# Swaps in a minibinder against an AcrR-family regulator

The target was an AcrR-family DNA-binding transcriptional regulator from Actinomycetes.

Target sequence: MSVHRRDADATREKILAAAVVEFTEHGYARAGVRQIAERAGVTAMMINRYFGSKQGLFAEAVHRSFAPPTIVGDERRGLPDAFGHALAERTAPGAERLDPFLLMLRSAADPEAAEIVREGIETHVGARFAALLDGPDAEVRAQLGLALAAGTWLLRAVIGTGALAGAGNDRLADLLSDMLQPLVEP

Starting binder: MRRLRYSDYYNIRVSRNPDGTLTIRLGGITFTYDPDTLELIDIEGAEDLSDEVLRLARFYAAYRAIKYRR

A model of the two together, with the target as the first chain:
């Protein structure tokens, strides 16, 4: 076995995980560095050493939440189906996964946090999506795909409107795929 | 070299084992972590992983341990 035993900084990952929990539960403005430190079992000084500031910590939490290809992958072929299935799975009731939309939603009222979120989305999701598209208006078409994802997330997972919350995942995935298709292949 | 596919990332599963350790399943790879130290105990299903994948698995272990701490 050639897996390297990295001395990964477990402390850094604990702080980041605690921050994602606190920012998701309370939003940027209400989540305090002290509360994050307590949840992570560290001092506020250690947070400043690893991340510089609350803003730096939040930027990293945003990057961690959006950097993995969770809704938009790296392959154009089959993109509408992959998108539909990922979005249906990520918005299903009872998911014990990161909720990047809730992190964003609860933080966007703060102007400083909103700027960090916008940059993170554009860097990690928008650019990746647009790079998979050909033809005119690829960036706009990609952002319309993101709007579909955000709207579905908001109504199904956050608000819980009856038709979306009650929809079967496979059927919802198919409907979402059909809606994305003309954005990928206009 | 085998790369994880898009679908692998949205199917991440985290669970607690009877002995208290955490299992993270990502892309057919199974990681086992100590929830207190975040030390990697075991990897099944892969022989050569990038630092990015290892860091991501550790983050999910930390997230699970912290989110469900009192």
């Amino acid at each position: 076995m050639s897996v390297h035993r990295r001395d990964a900084d477990a402390t850094r990952e604990k702080i980041l995980a605690a921050a994602v929990v606190e920012f998701t539960e309370h939003g940027y403005a209400r989540a305090g560095v002290r509360q994050i430190a307590e949840r992570a079992g560290v001092t506020a000084m250690m947070i400043n050493r690893y991340f510089g500031s609350k803003q730096g910590l939040f930027a990293e939490a945003v990057h961690r939440s959006f950097a993995p290809p969770t809704i938009v992958g790296d392959e154009r072929r089959g993109l509408p189906d992959a998108f539909g299935h990922a979005l249906a799975e990520r918005t299903a009731p009872g998911a014990e996964r990161l909720d990047p939309f809730l992190l964003m939603l609860r933080s966007a009222a703060d102007p400083e946090a909103a700027e960090i979120v916008r940059e993170g989305i554009e860097t990690h999701v928008g650019a990746r999506f647009a790079a998979l598209l050909d033809g005119p208006d690829a960036e706009v078409r990609a952002q319309l795909g993101l709007a579909l994802a955000a709207g579905t997330w908001l109504l199904r997972a956050v608000i819980g409107t009856g038709a979306l919350a009650g929809a079967g995942n496979d059927r919802l995935a198919d409907l979402l795929s059909d809606m994305l298709q003309p954005l990928v292949e206009p | 070299m085998r790369r994880l596919r898009y679908s692998d990332y949205y199917n991440i599963r985290v669970s607690r084992n009877p002995d208290g350790t955490l299992t993270i399943r990502l892309g057919g790879i199974t990681f086992t972590y100590d929830p207190d130290t975040l030390e990697l105990i075991d990897i099944e299903g892969a022989e050569d992983l990038s630092d990015e994948v290892l860091r991501l698995a550790r983050f999910y272990a930390a997230y699970r341990a912290i989110k469900y701490r009192r």

All structures and binding effects here were predicted by computation, not measured.

## I12S and F59N

The starting binder served as the first baseline. Its loop residue I12 grazed target R97, while F59, on helix 2, lay against target L16, A17, V20, R64 and L98. The mutant was predicted to lose much affinity and was dropped. It could not be placed reliably, probably because a small polar amide suited that largely hydrophobic patch poorly.

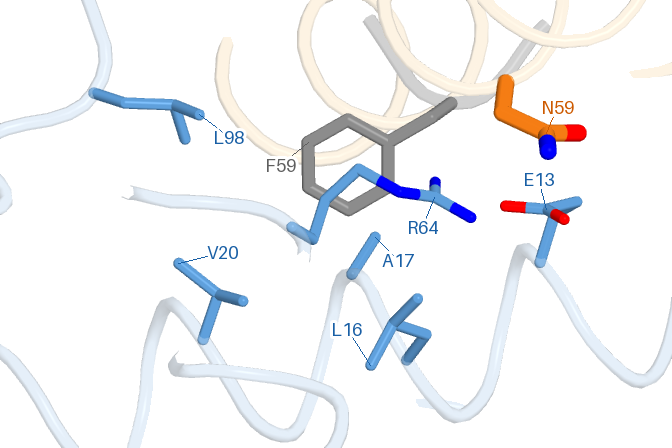
F59N overlaid on the baseline pose near target L16, A17, V20 and L98, with the old side chain gray, the new one orange and target residues blue. In every panel, a dashed line is a polar contact in that particular model; some don't hold up in repeat predictions, and the text doesn't count them.

## Y6S and L38I

Binder Y6, on helix 1, covered target P69 through G73, A82 and A86, hydrogen-bonding to backbone there. L38, on strand 4, touched target A10 and K14. The predicted interface was better, making this mutant the baseline.

S6 touched only target P69 and bonded to its backbone, while I38 kept target K14. The binder also repositioned: its E39 formed a salt bridge with target K14, its L40 reached target A10, and its L56 met target R64. That new seating may have outweighed the tyrosine's lost contacts.

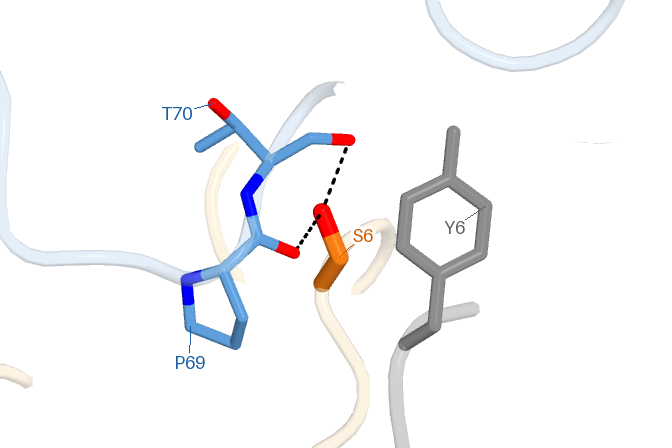
Y6S beside target P69 and T70, with the old binder overlaid on the new pose.

## E44R and R69E

Binder E44, on strand 4, had no lasting partner, and loop residue R69 hydrogen-bonded to the backbone of target R39. The model suggested tighter binding, so both swaps joined the baseline. Neither new side chain engaged the target consistently, and binder L56 loosened its contacts. The contacts did not explain the gain.

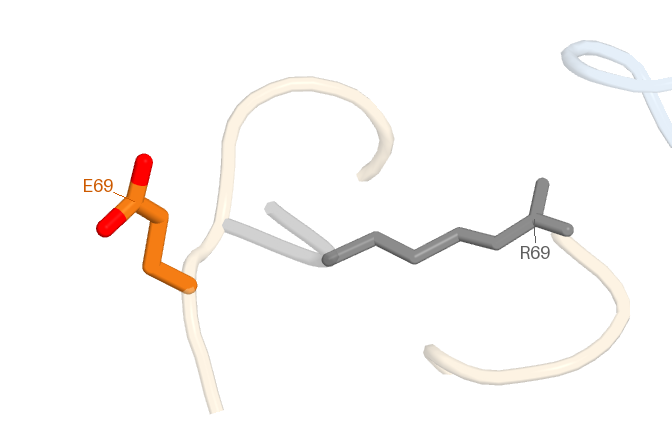
R69E, with the old binder overlaid on the new pose and no target residue near enough to draw.

## Y63F and I66F

On binder helix 2, Y63 rested against target V21, R97 and L98, and I66 against target A17, A18 and R39. Predicted affinity fell, and the baseline stood. Both new rings kept those neighbors, with F63 adding target V20 and F66 adding target K14. However, binder I38 lost its backbone hydrogen bond to target K14, so the bulkier F66 may have disturbed that area. The missing hydroxyl at 63 could also have mattered.

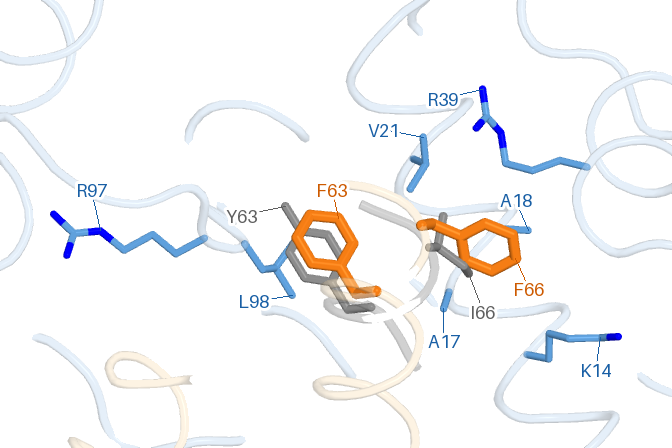
Y63F and I66F among target K14, A17, A18, V21, R39, R97 and L98.

## N11Q and R55A

Binder N11 sat in a loop without a regular partner, while R55, on helix 2, leaned on target E13. The computed interface was far worse, and neither swap was kept. Q11 found no partner either, and A55 only brushed target E13 and R64. Removing a long, positive side chain beside an acidic surface was a plausible cause, though N11Q could not be cleared.

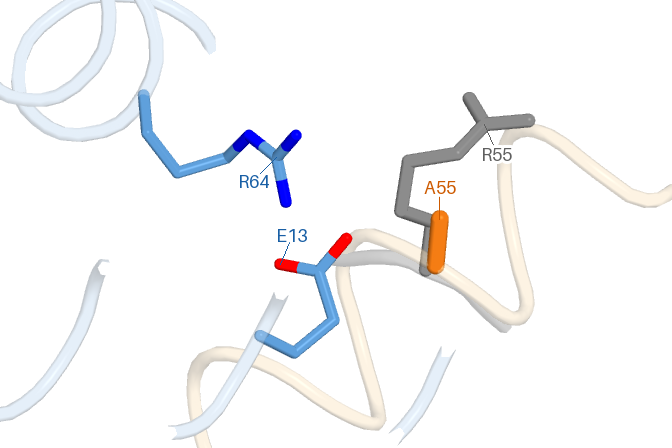
R55A near target E13 and R64.

## R58H and F59D

Binder R58, on helix 2, touched target E13, and F59 occupied the patch around target L16, V20 and L98. Modeling suggested much looser binding, so the baseline stayed. No dependable complex emerged. Aspartate would have put a charge against nonpolar residues and near acidic target E13, a likely penalty that could not be separated from the histidine's effect.

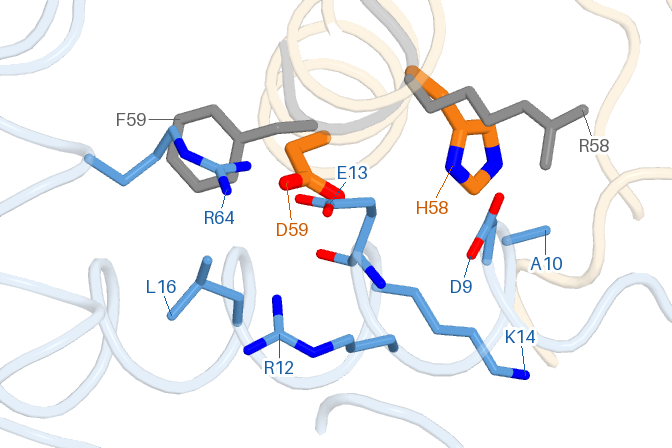
R58H and F59D overlaid on the baseline pose near target D9, A10, E13, L16 and R64.

## Y9K and F59L

Binder Y9, on helix 1, lay against target P69, and F59 against the patch around target L16. The mutant was expected to lose much affinity and was discarded. Its placement was uncertain. Leucine preserved hydrophobicity but perhaps lacked the ring's broad reach, while lysine removed an aromatic face well suited to proline. Either swap could have been responsible.

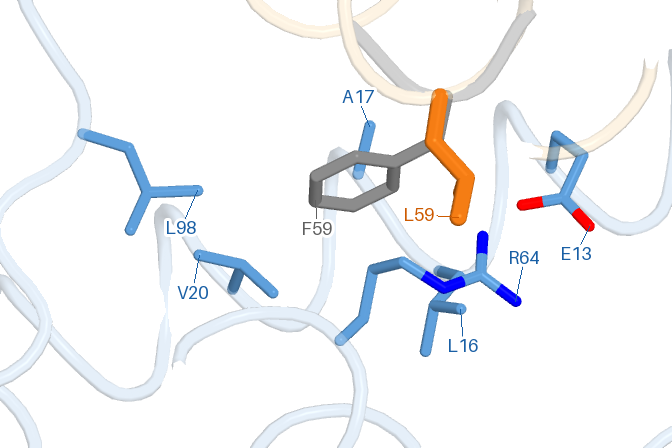
F59L overlaid on the baseline pose near target L16, A17, V20, R64 and L98.

## Y63K and I66M

Binder Y63 covered target V21, R97 and L98, while I66 met target A17, A18 and R39. The predicted interface was far poorer, leaving the baseline unchanged. K63 left the tyrosine's neighbors for a salt bridge with target D99, and M66 added target K14. The binder moved, its Y10 losing target R90 and its I38 losing the backbone bond to target K14. An ion pair apparently could not replace the ring's packing.

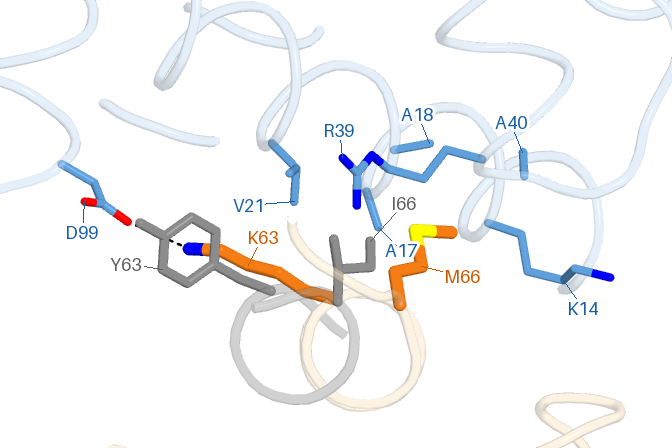
Y63K and I66M among target K14, A17, A18, V21, R39 and D99.

## E39L and L56W

Binder E39, on strand 4, was only lightly touching target K14 in this baseline. L56, on helix 2, skimmed target R64, A67, P68 and P69. The modeled complex indicated looser binding, and the mutant was set aside. W56 pressed more firmly on the same residues, while L39 remained marginal. Losing a negative charge near target K14 may have cost more than the tryptophan added, or the large ring may have fitted awkwardly.

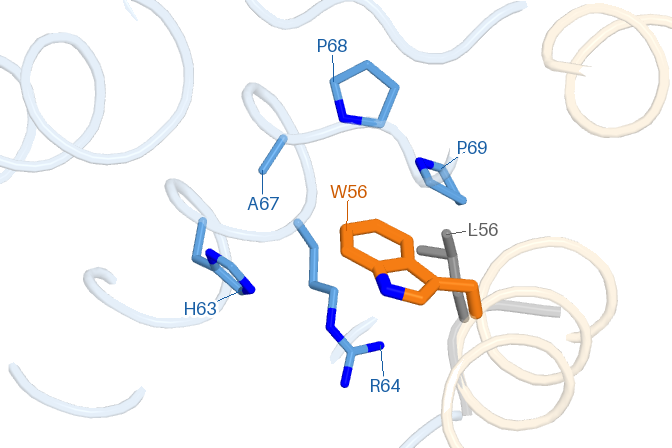
L56W beside target R64, A67, P68 and P69.

## R3K and R58L

Binder R3, in the N-terminal loop, made no persistent contact, and R58 touched target E13. The mutant was predicted to gain affinity and became the baseline. K3 stayed unengaged, but L58 spread across target D9, A10 and E13, and binder R55 formed a salt bridge with target D9. Leucine probably fitted the alanine and the nonpolar stems of the acids while leaving charge pairing to R55, although it was not tested alone.

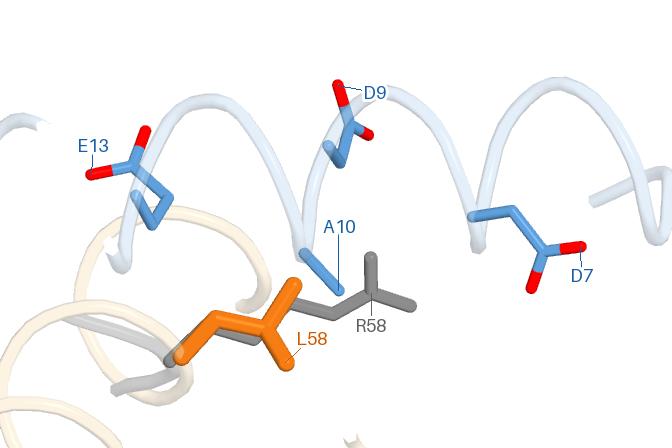
R58L beside target D9, A10 and E13.

## Y63L and I66G

Binder Y63 lay on target V21, R97 and L98, now also hydrogen-bonding to the R97 backbone. I66 covered target A17, A18 and R39. The computed interface was much worse, so the baseline held. L63 reached only target A17 and L98, G66 lost regular contact, and binder K67 left target V21. Lost packing was the likely cause, perhaps compounded by glycine destabilizing the helix.

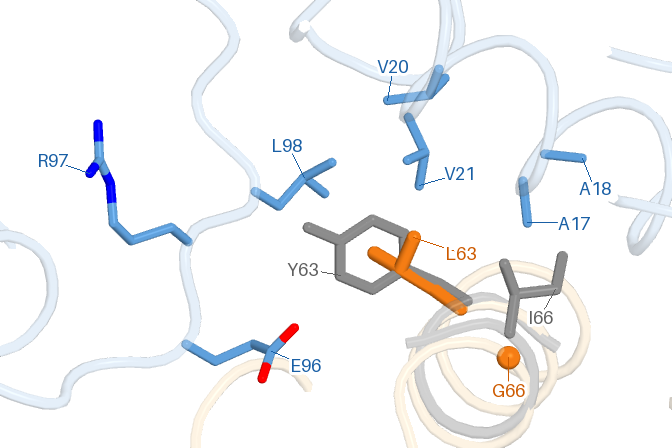
Y63L and I66G near target A17, A18, V21, R97 and L98.

## E39D and L56I

Binder E39 now formed a salt bridge with target K14, and L56 touched target R64. The model suggested essentially unchanged binding, and the baseline was retained. D39 preserved the bridge, while I56 moved over to target P68. Keeping an acid at 39 and a medium-sized hydrophobe at 56 seemed sufficient.

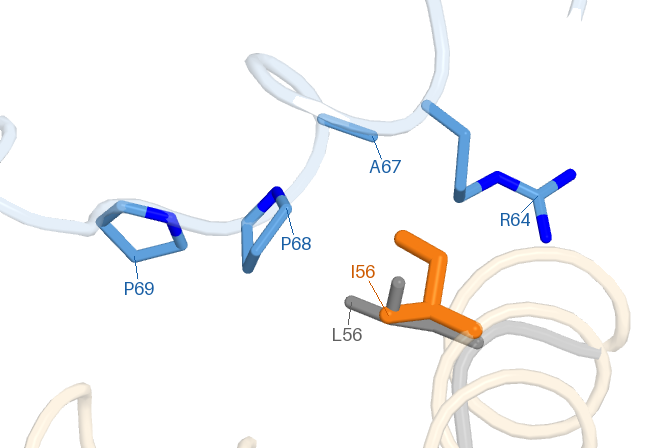
L56I near target R64, A67, P68 and P69.

## D51L and F59V

Binder D51, on helix 2, formed a salt bridge with target R5. F59 spanned target E13, L16, A17, V20, R64 and L98. Predicted affinity dropped sharply, and the swaps were rejected. L51 traded the bridge for contact with target R6, and V59 reached only target E13 and L16. Both losses plausibly contributed, and valine also tends to suit helices poorly.

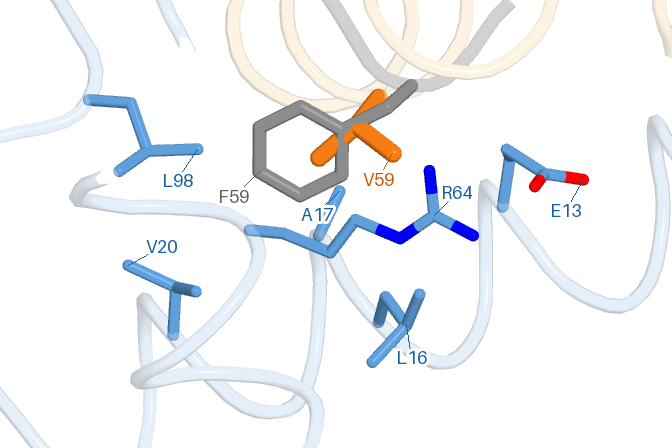
F59V facing target E13, L16, A17, V20, R64 and L98.

## L58M and F59G

Binder L58 covered target D9, A10 and E13, next to F59 on its hydrophobic patch. The predicted interface was worse, and the baseline remained. M58 exchanged target A10 for R6, while G59 made only glancing contacts. Elsewhere, binder Y63 reached target V20 and binder K67 paired with target E25. These adjustments may have softened the loss, which was smaller than with the other F59 mutants even though the whole side chain was gone.

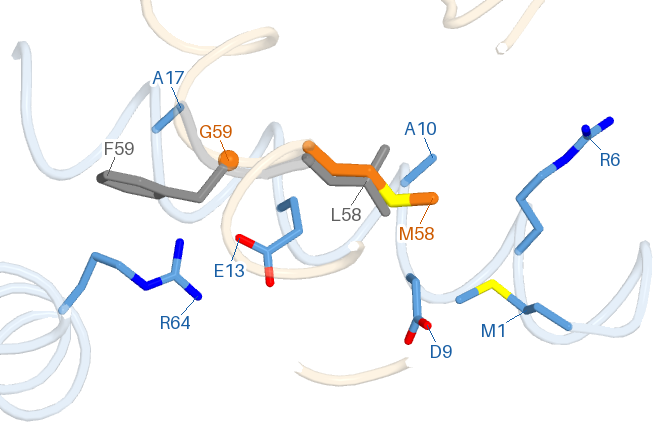
L58M and F59G near target R6, D9, A10, E13, A17 and R64.

## F59K and Y63M

Binder F59 and Y63, one helical turn apart, together covered the surface from target L16 to V21, along with target L98. Modeling pointed to much weaker binding, and the mutant was dropped. No trustworthy arrangement was found. Flexible chains, one of them charged, probably could not replace the rings on this nonpolar surface.

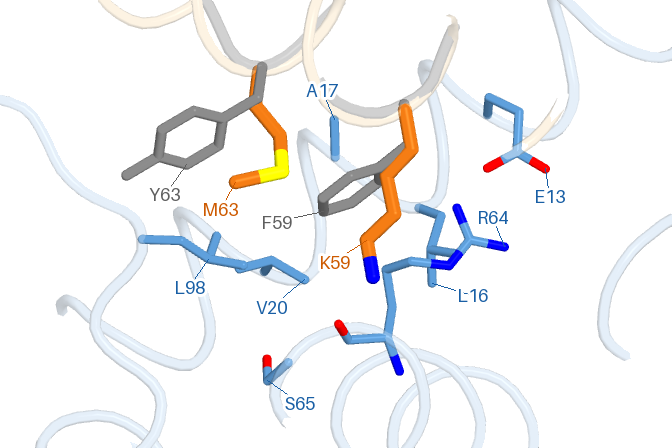
F59K and Y63M overlaid on the baseline pose near target L16, A17, V20, R64 and L98.

## S6G and L58F

Binder S6 touched target P69, and L58 lay across target D9, A10 and E13. The mutant was expected to lose affinity and was not kept. F58 retained those neighbors and added target R6, but G6 only grazed target P69. Binder Y9 and Y10 also left that proline, and binder T37 lost its backbone bond to target K14. Glycine may have loosened helix 1, or the larger ring may have nudged the binder aside.

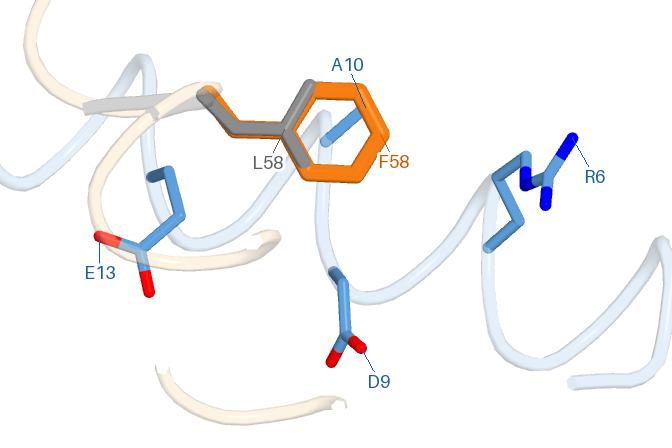
L58F beside target R6, D9, A10 and E13.

## N11Q and Y60L

Binder N11 now brushed target E89, and Y60, on helix 2, rested on target L98. The computed interface was far worse, so the baseline stood. The mutant could not be positioned with confidence. Y60 may have supported both the interface and the fold, but N11Q appeared in both this large loss and an earlier one, leaving the cause unresolved.

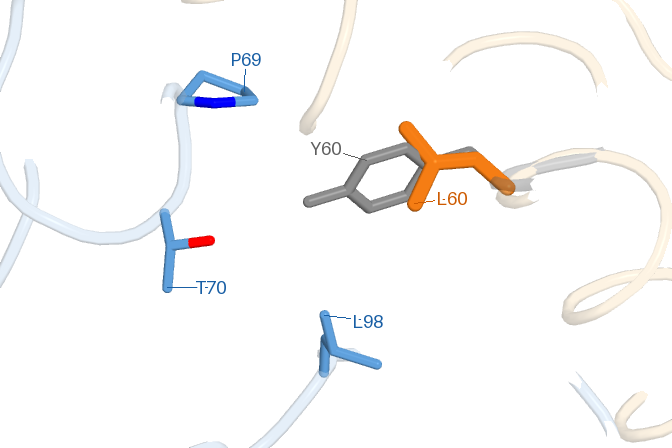
Y60L overlaid on the baseline pose near target P69, T70 and L98.

## The resulting design

The best design carried R3K, Y6S, L38I, E44R, R58L and R69E. It was predicted to bind far better than the start, with a confidently modeled interface.

Final binder: MRKLRSSDYYNIRVSRNPDGTLTIRLGGITFTYDPDTIELIDIRGAEDLSDEVLRLALFYAAYRAIKYER

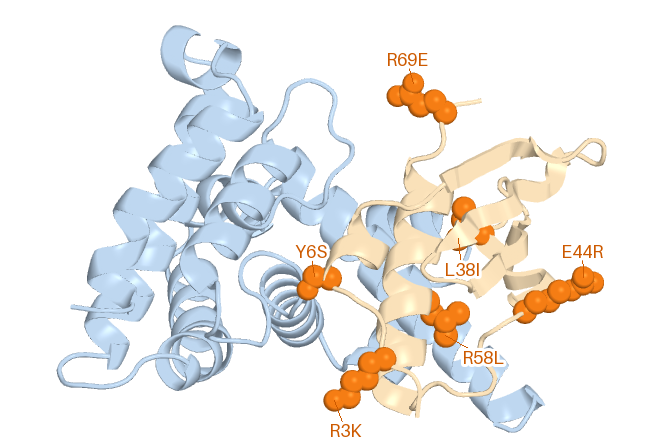
The final complex, with the target pale blue, the binder pale orange and side chains changed from the start as orange spheres.

## What the predictions favored

Every swap came paired, so preferences at single positions remained inferences. Binder helix 2 carried most of the interface. The predictions favored F59 over target L16, A17, V20 and L98, and Y63 against target V21, R97 and L98. Every mutant altering either ring fared worse. Beside them, the favored binder residues were Y60 on target L98, I66 on target A17 and A18, leucine at 58 over target A10, and leucine or isoleucine at 56.

Around that core, the predictions favored complementary charges: binder D51 for target R5, binder R55 for target D9 and E13, and either acid at binder 39 for target K14. That lysine also hydrogen-bonded to the backbone of binder T37 and I38. On binder helix 1, Y9 and Y10 lay against target P69, and serine sufficed at position 6.

The predictions argued against charged or smaller replacements for the core rings, glycine in the helices, and removal of the flanking charges. They also gave reason to be wary of N11Q and of extra bulk at binder 56, 58 or 66, where added contacts came with weaker predicted binding.